User: The target is the molybdopterin synthase catalytic subunit from Aphidomorpha, possibly a single domain of it.

Target sequence: MIDLKIENSELDVCSAIKAVNTPQCGAISIFIGITRENFNGNKIKTLFYEAYESMALNEMESITILVRQKWPEVVNIAIHHRIGEVKVGEPGVVIAASSPHRKHAQEAVSFILDRLKTTVPIFKKELFEDGSGEWKANVECSWKNNNKLNC

Starting binder: EYPKKGKFSDNEYEFLEAKSEEEVEKEKKRLAKEYSKEYGGKKIDVFPFKLEENFYAFIVRAQ

A model of the two together, with the target as the first chain:
């Protein structure tokens, strides 16, 4: 089962857990991305996400195909991403995977997160308390990819 | 400072202001022509995506 969602309302972490839970599996691994109160020394008022939904869902599906190829034992996958306003302390993304044994689920979730940050057309705006903020791609901070500018 | 353009997967993107549907269409055509040259004359699809009032991410895909 593959459960891909882009939602403009608060994410339900328990819903993602239920979506991937199955008697075939002894492990669920979960990543929850949460809006921090500070970024680079500036206080964040709020965060906005926007996604080109049809393209984003297609790219998320492609990620799940790669996961199934690399970890054939992974049974269920959930990728839930929020759009619109995501307040400090609220989840922006939930990634869950289930497998018979924990290692494959843990590796799959890490892989999904890395690929999501490099292949999926999601944009964010960090609005700071001083009123500053600009739109940018939701990219991983890494110098391995020549187009990554923030660390 | 932040980049005005970049990549994800096999797509590129540019952030641009556009204040009307006419300006969106003008920018869409300009990008298709410009990236066609960069990609050796390939057909280029451009997908305007509104992020906020008068502000877009133009997503560019080579066929």
């Amino acid at each position: 089962m593959i459960d891909l969602k882009i939602e403009n309302s608060e994410l339900d972490v328990c819903s993602a857990i239920k979506a991937v839970n199955t008697p075939q599996c002894g492990a669920i691994s979960i990543f929850i991305g949460i809006t921090r109160e500070n970024f680079n020394g500036n206080k964040i008022k709020t965060l906005f996400y926007e996604a080109y939904e049809s393209m984003a869902l297609n790219e998320m599906e492609s990620i799940t195909i790669l996961v199934r190829q690399k970890w054939p034992e992974v049974v269920n996958i959930a990728i839930h991403h929020r759009i619109g306003e995501v307040k400090v302390g609220e989840p922006g993304v939930v990634i869950a995977a289930s497998s018979p044994h924990r290692k494959h689920a843990q590796e799959a979730v890490s892989f999904i997160l890395d690929r999501l940050k490099t292949t999926v057309p999601i944009f964010k705006k960090e609005l700071f308390e001083d009123g500053s903020g600009e739109w940018k791609a939701n990219v991983e901070c890494s110098w391995k990819n020549n187009n990554k500018l923030n660390c | 400072e932040y980049p005005k353009k970049g990549k994800f997967s096999d797509n590129e993107y540019e952030f641009l202001e556009a204040k009307s549907e006419e300006e969106v269409e003008k920018e869409k055509k300009r990008l298709a022509k410009e990236y066609s040259k960069e990609y050796g004359g390939k057909k280029i699809d451009v997908f305007p995506f509104k992020l906020e009032e008068n502000f877009y991410a133009f997503i560019v895909r080579a066929q």

All structures and binding outcomes here are computed by a model rather than measured.

What does the binder mutation F47Y do in the first step?

Reply: Predicted binding is about the same. On the binder's third strand, Y47 rests against target Y52 and M55 just as F47 does, so the added hydroxyl appears to offer little. The pose shifts, and binder Y2 loses touch with target E134. The starting design remains the current lead.

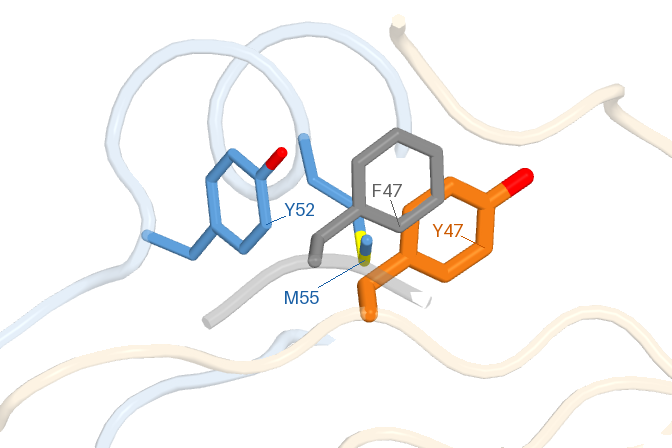
F47Y beside target Y52 and M55, with the old side chain gray, the new one orange and target residues blue. In every panel, a dashed line is a polar contact in that particular model; the text counts only contacts that most of the models share.

User: What about K4R, in the binder's opening loop?

Reply: The ranking hardly moves. Neither lysine nor arginine makes lasting contact with the target, and the positive charge is preserved. K4 stays.

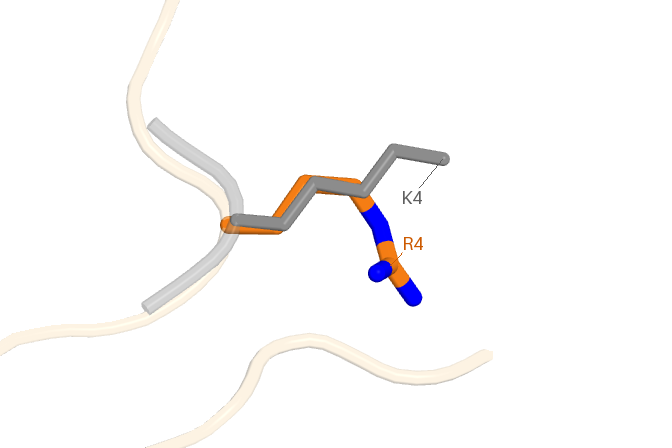
K4R, with no target residue near enough to draw.

User: And K7R, on the first strand?

Reply: It ranks level with the current lead. K7 has no consistent partner and R7 only grazes target T118, apparently too lightly to matter. The mutation is dropped.

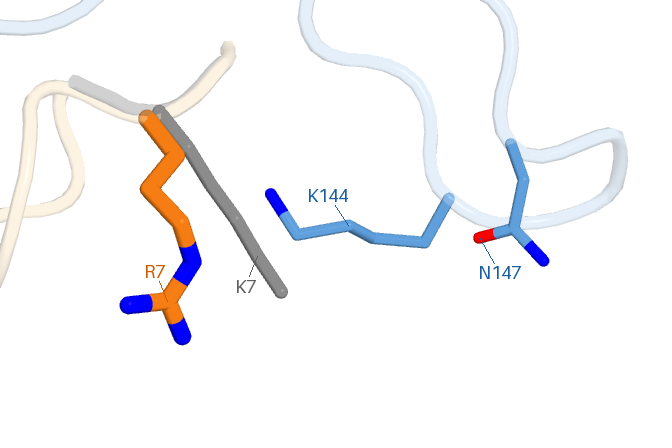
K7R with target K144 and N147.

User: How does E52I fare, on the third strand?

Reply: Predicted binding is far weaker. Binder E52 forms a salt bridge with target K125, and both hydrogen-bonds to and lies against target W135. Isoleucine can supply neither polar interaction, which may be why the model cannot place this variant confidently. E52 is retained.

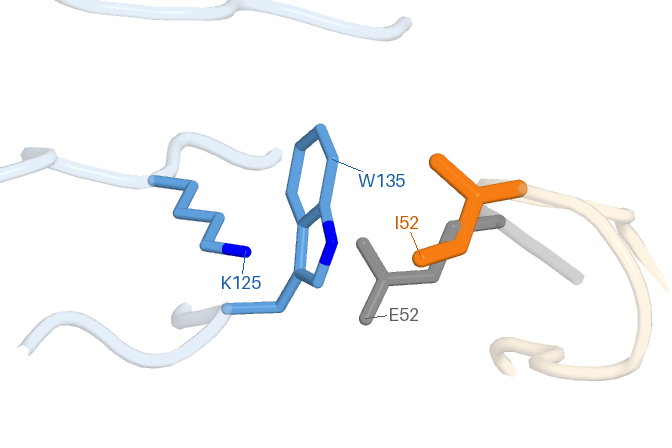
E52I with target K125 and W135.

User: The next step combines F15A, E52H and A57Y. What happens?

Reply: The variant ranks much lower, with no reliable bound arrangement. In the current lead, F15 on the second strand meets target F123, W135 and K136, E52 pairs with target K125, and A57 on the fourth strand sits against target F123. Alanine removes a broad aromatic surface, histidine gives up the negative charge, and tyrosine may crowd the space alanine fills. Any of these could contribute, and none is kept.

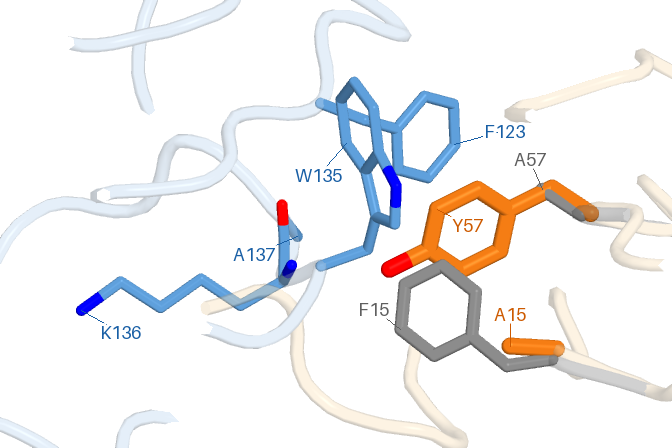
F15A and A57Y, with the variant laid onto the earlier design's pose, beside target F123, W135, K136 and A137.

User: What comes of S9G, in the loop after the first strand?

Reply: Predicted binding is stronger, and this becomes the current lead. S9 hydrogen-bonds to target E59, touches target T119 and makes a backbone-to-backbone hydrogen bond with target T118. Glycine keeps only the backbone bond, while neighbouring binder F8 gains contact with target F123. Glycine's wider range of backbone angles may let this segment settle more comfortably, outweighing the lost side-chain interactions.

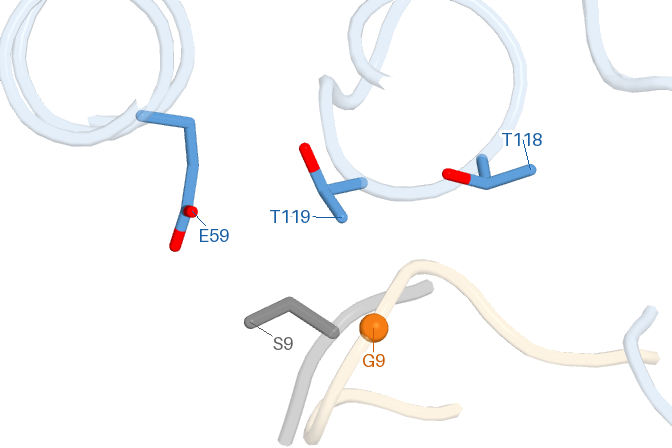
S9G with target E59, T118 and T119.

User: With G9 in place, what does L51A do?

Reply: It ranks far below the current lead. From the third strand, L51 nestles against target E50, F123 and W135, and the alanine variant yields no trustworthy pose. Shortening the side chain probably leaves a gap beside those aromatic rings. L51 stays.

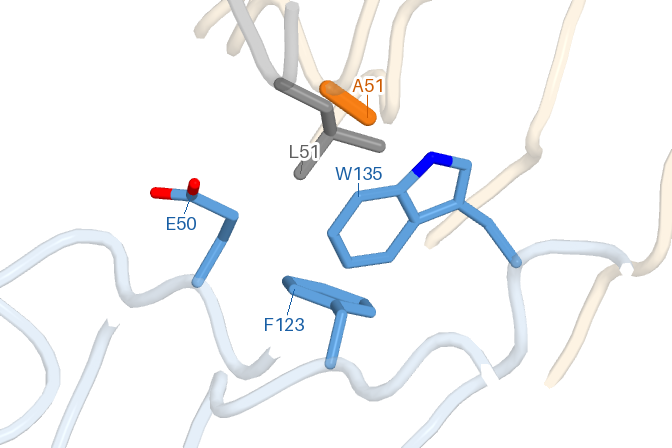
L51A with target E50, F123 and W135.

User: How about F8L, on the first strand?

Reply: This design ranks higher and takes over as the current lead. F8 contacts target T119, V120, P121, F123 and A137, whereas L8 keeps T119, P121 and F123. The contacts alone don't explain the gain, but a smaller, more flexible hydrophobic side chain may fit this patch with less strain.

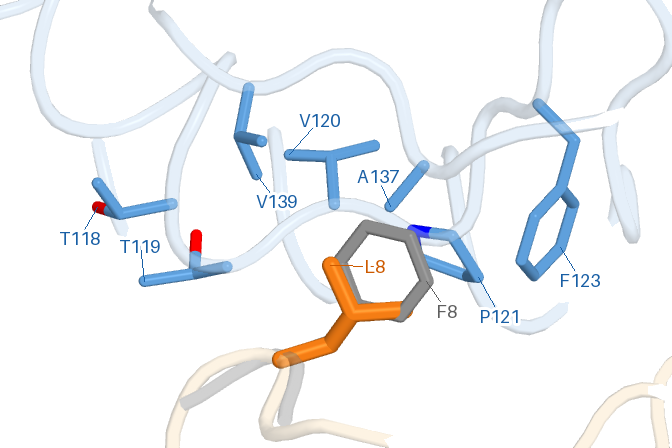
F8L with target T118, T119, V120, P121, F123, A137 and V139.

User: What happens with E1N, L8N and G9Y together?

Reply: Predicted binding becomes much weaker. Position 1 has no stable target contact before or after. N8 loses leucine's packing on target T119, P121 and F123, and Y9 leans on target T118 without the backbone hydrogen bond.

The pose shifts, bringing a salt bridge between binder D10 and target R115, a hydrogen bond from binder N11 to the target T119 backbone, and contact between binder Y13 and target P121. These apparently fail to compensate. The changes at 8 and 9 are plausible causes, but their effects cannot be separated, and all three mutations are discarded.

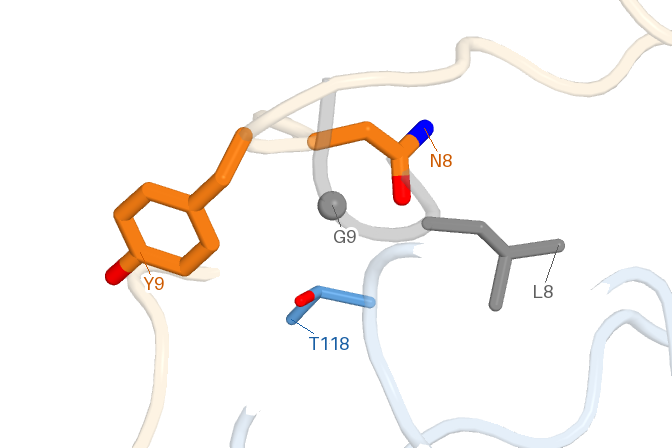
L8N and G9Y near target T118, with the old binder laid onto the new pose.

User: What does R61I do, on the fourth strand?

Reply: The design ranks far lower, and the model finds no convincing way to dock it. R61 only brushes target M55 in the current lead, so direct contacts don't account for a drop this large. R61 is retained.

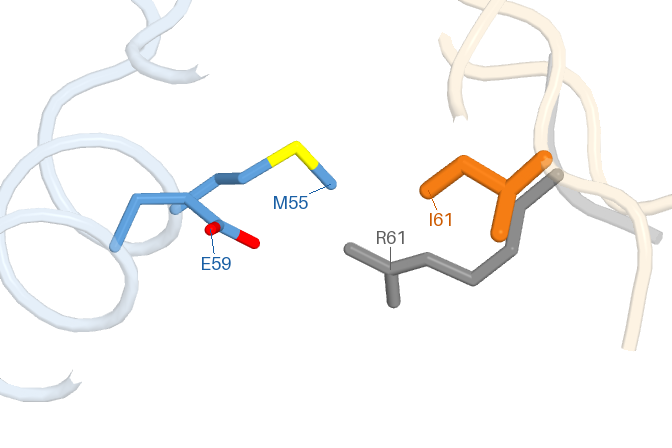
R61I with target M55 and E59.

User: And R61Y at the same position?

Reply: Here too, predicted binding is far weaker. Y61 makes no persistent target contact, and binder L8 loses its packing on target F123. Both replacements remove a flexible, positively charged side chain, so that character may matter, although R61 shows no salt bridge to the target. The current lead is unchanged.

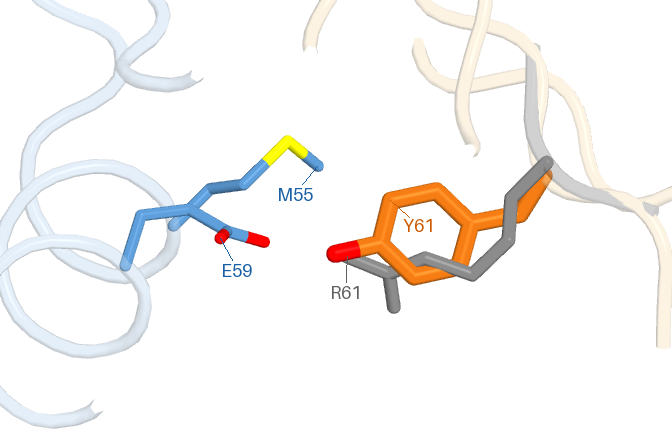
R61Y with target M55 and E59.

User: How does the combination of Y2P, E12Y and R61K do?

Reply: It ranks higher, and all three mutations enter the current lead. In the opening loop, P2 lies against target E134 and K136, as Y2 does. Position 12, on the second strand, has no regular target partner as either glutamate or tyrosine. K61 keeps the positive charge and the faint contact with target M55.

These nearly unchanged contacts leave the gain unexplained. Proline might stiffen the loop and tyrosine might suit the strand, but no single mutation can be credited.

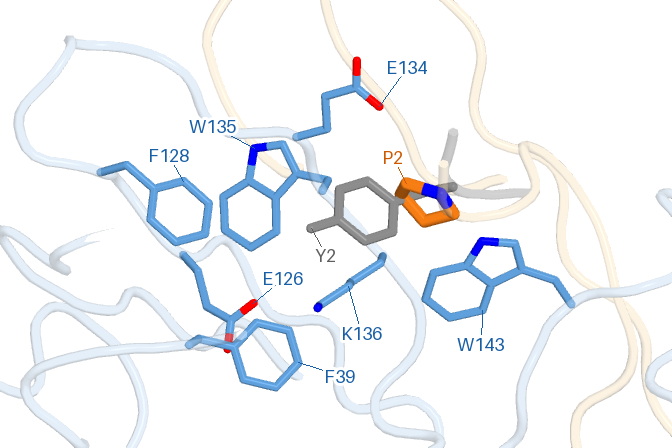
Y2P with target F39, E126, F128, E134, W135, K136 and W143.

User: What about A62P, near the binder's C-terminus?

Reply: Predicted binding is essentially unchanged. Neither residue engages the target consistently, and proline, often disruptive within a strand, may be tolerated this close to the chain's end. A62 stays.

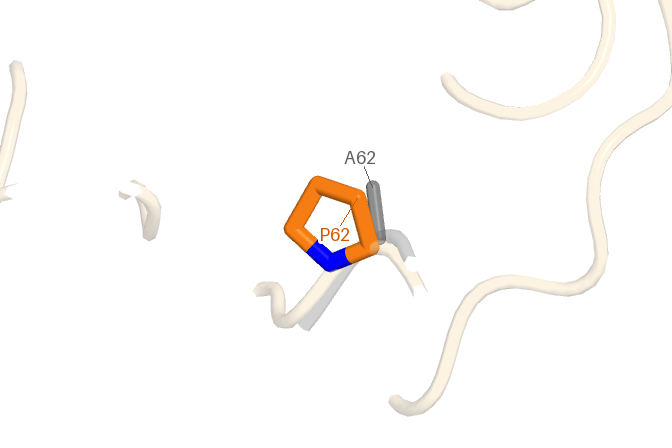
A62P, with no target residue close enough to show.

User: How does F47Y behave in the current lead?

Reply: It again ranks about the same. Either ring sits against target Y52 and M55, suggesting that the shared aromatic surface is what counts. F47 is kept.

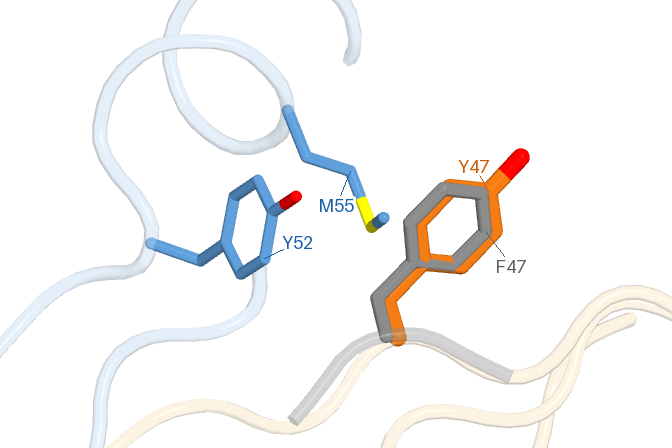
F47Y with target Y52 and M55.

User: What is the effect of E52K?

Reply: Predicted binding is weaker. K52 still lies against target W135, but the hydrogen bond is gone, and the salt bridge to target K125 gives way to two positive charges close together. Repulsion probably contributes, yet uncharged isoleucine causes a larger drop in its own step, so charge cannot be the whole story. Lysine's long chain may help by preserving the packing. E52 remains.

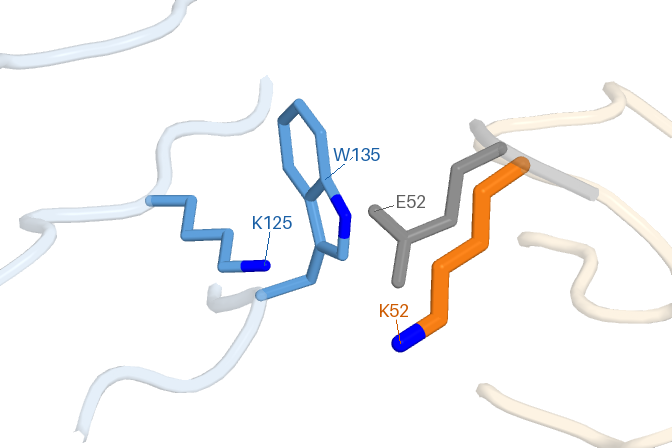
E52K with target K125 and W135.

User: And L8T?

Reply: It ranks lower than the current lead. L8 packs against target T119 and P121 in this design. T8 keeps the P121 contact and hydrogen-bonds to the backbone of target T119 and V120, but those bonds seem a poor trade for leucine's nonpolar surface. L8 stays.

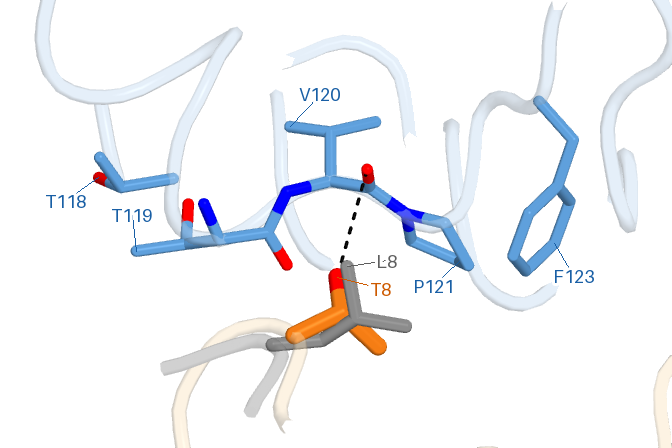
L8T with target T118, T119, V120, P121 and F123.

User: Which design is best overall?

Reply: The one carrying Y2P, F8L, S9G, E12Y and R61K. It ranks far higher than the starting binder, and its interface is predicted with confidence.

Final binder: EPPKKGKLGDNYYEFLEAKSEEEVEKEKKRLAKEYSKEYGGKKIDVFPFKLEENFYAFIVKAQ

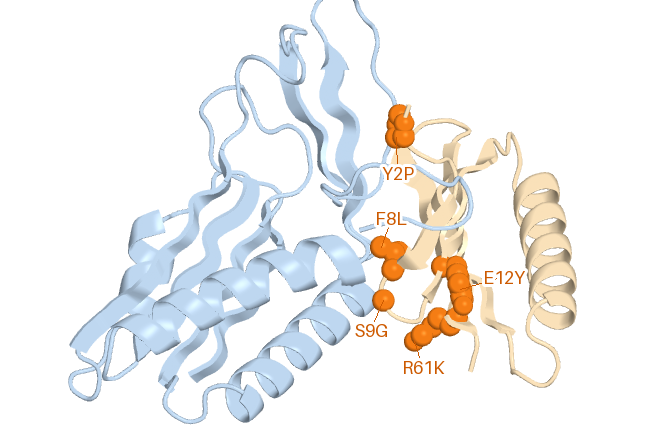
The whole final complex, with the target pale blue, the binder pale orange and side chains that differ from the start as orange spheres.

User: What does this target want from a binder?

Reply: The predictions favor a largely hydrophobic strand face covering target Y52, M55, F123 and W135. Binder Y13, F15, F49, L51, A57 and I59 surround target F123, while F15, L51 and F55 meet target W135. Binder F47, F49 and I59 cover target Y52, with F47 and I59 also reaching M55. Position 51 appears to need leucine's bulk, and position 47 accepts phenylalanine or tyrosine. The other residues in this group are never changed alone, so their case rests mainly on modelled contacts.

Beside that face, the predictions favor glutamate at binder position 52, pairing with target K125 and hydrogen-bonding to W135. At position 8 they prefer leucine to phenylalanine or threonine against target T119 and P121. At position 9 they prefer glycine to serine, with the backbone bond to target T118 intact. Position 61 does best with arginine or lysine despite its slight contact.

The changes to avoid, on these predictions, are shrinking L51 to alanine, removing or reversing the charge at 52, putting a small polar residue at 8, and replacing the basic residue at 61 with isoleucine or tyrosine.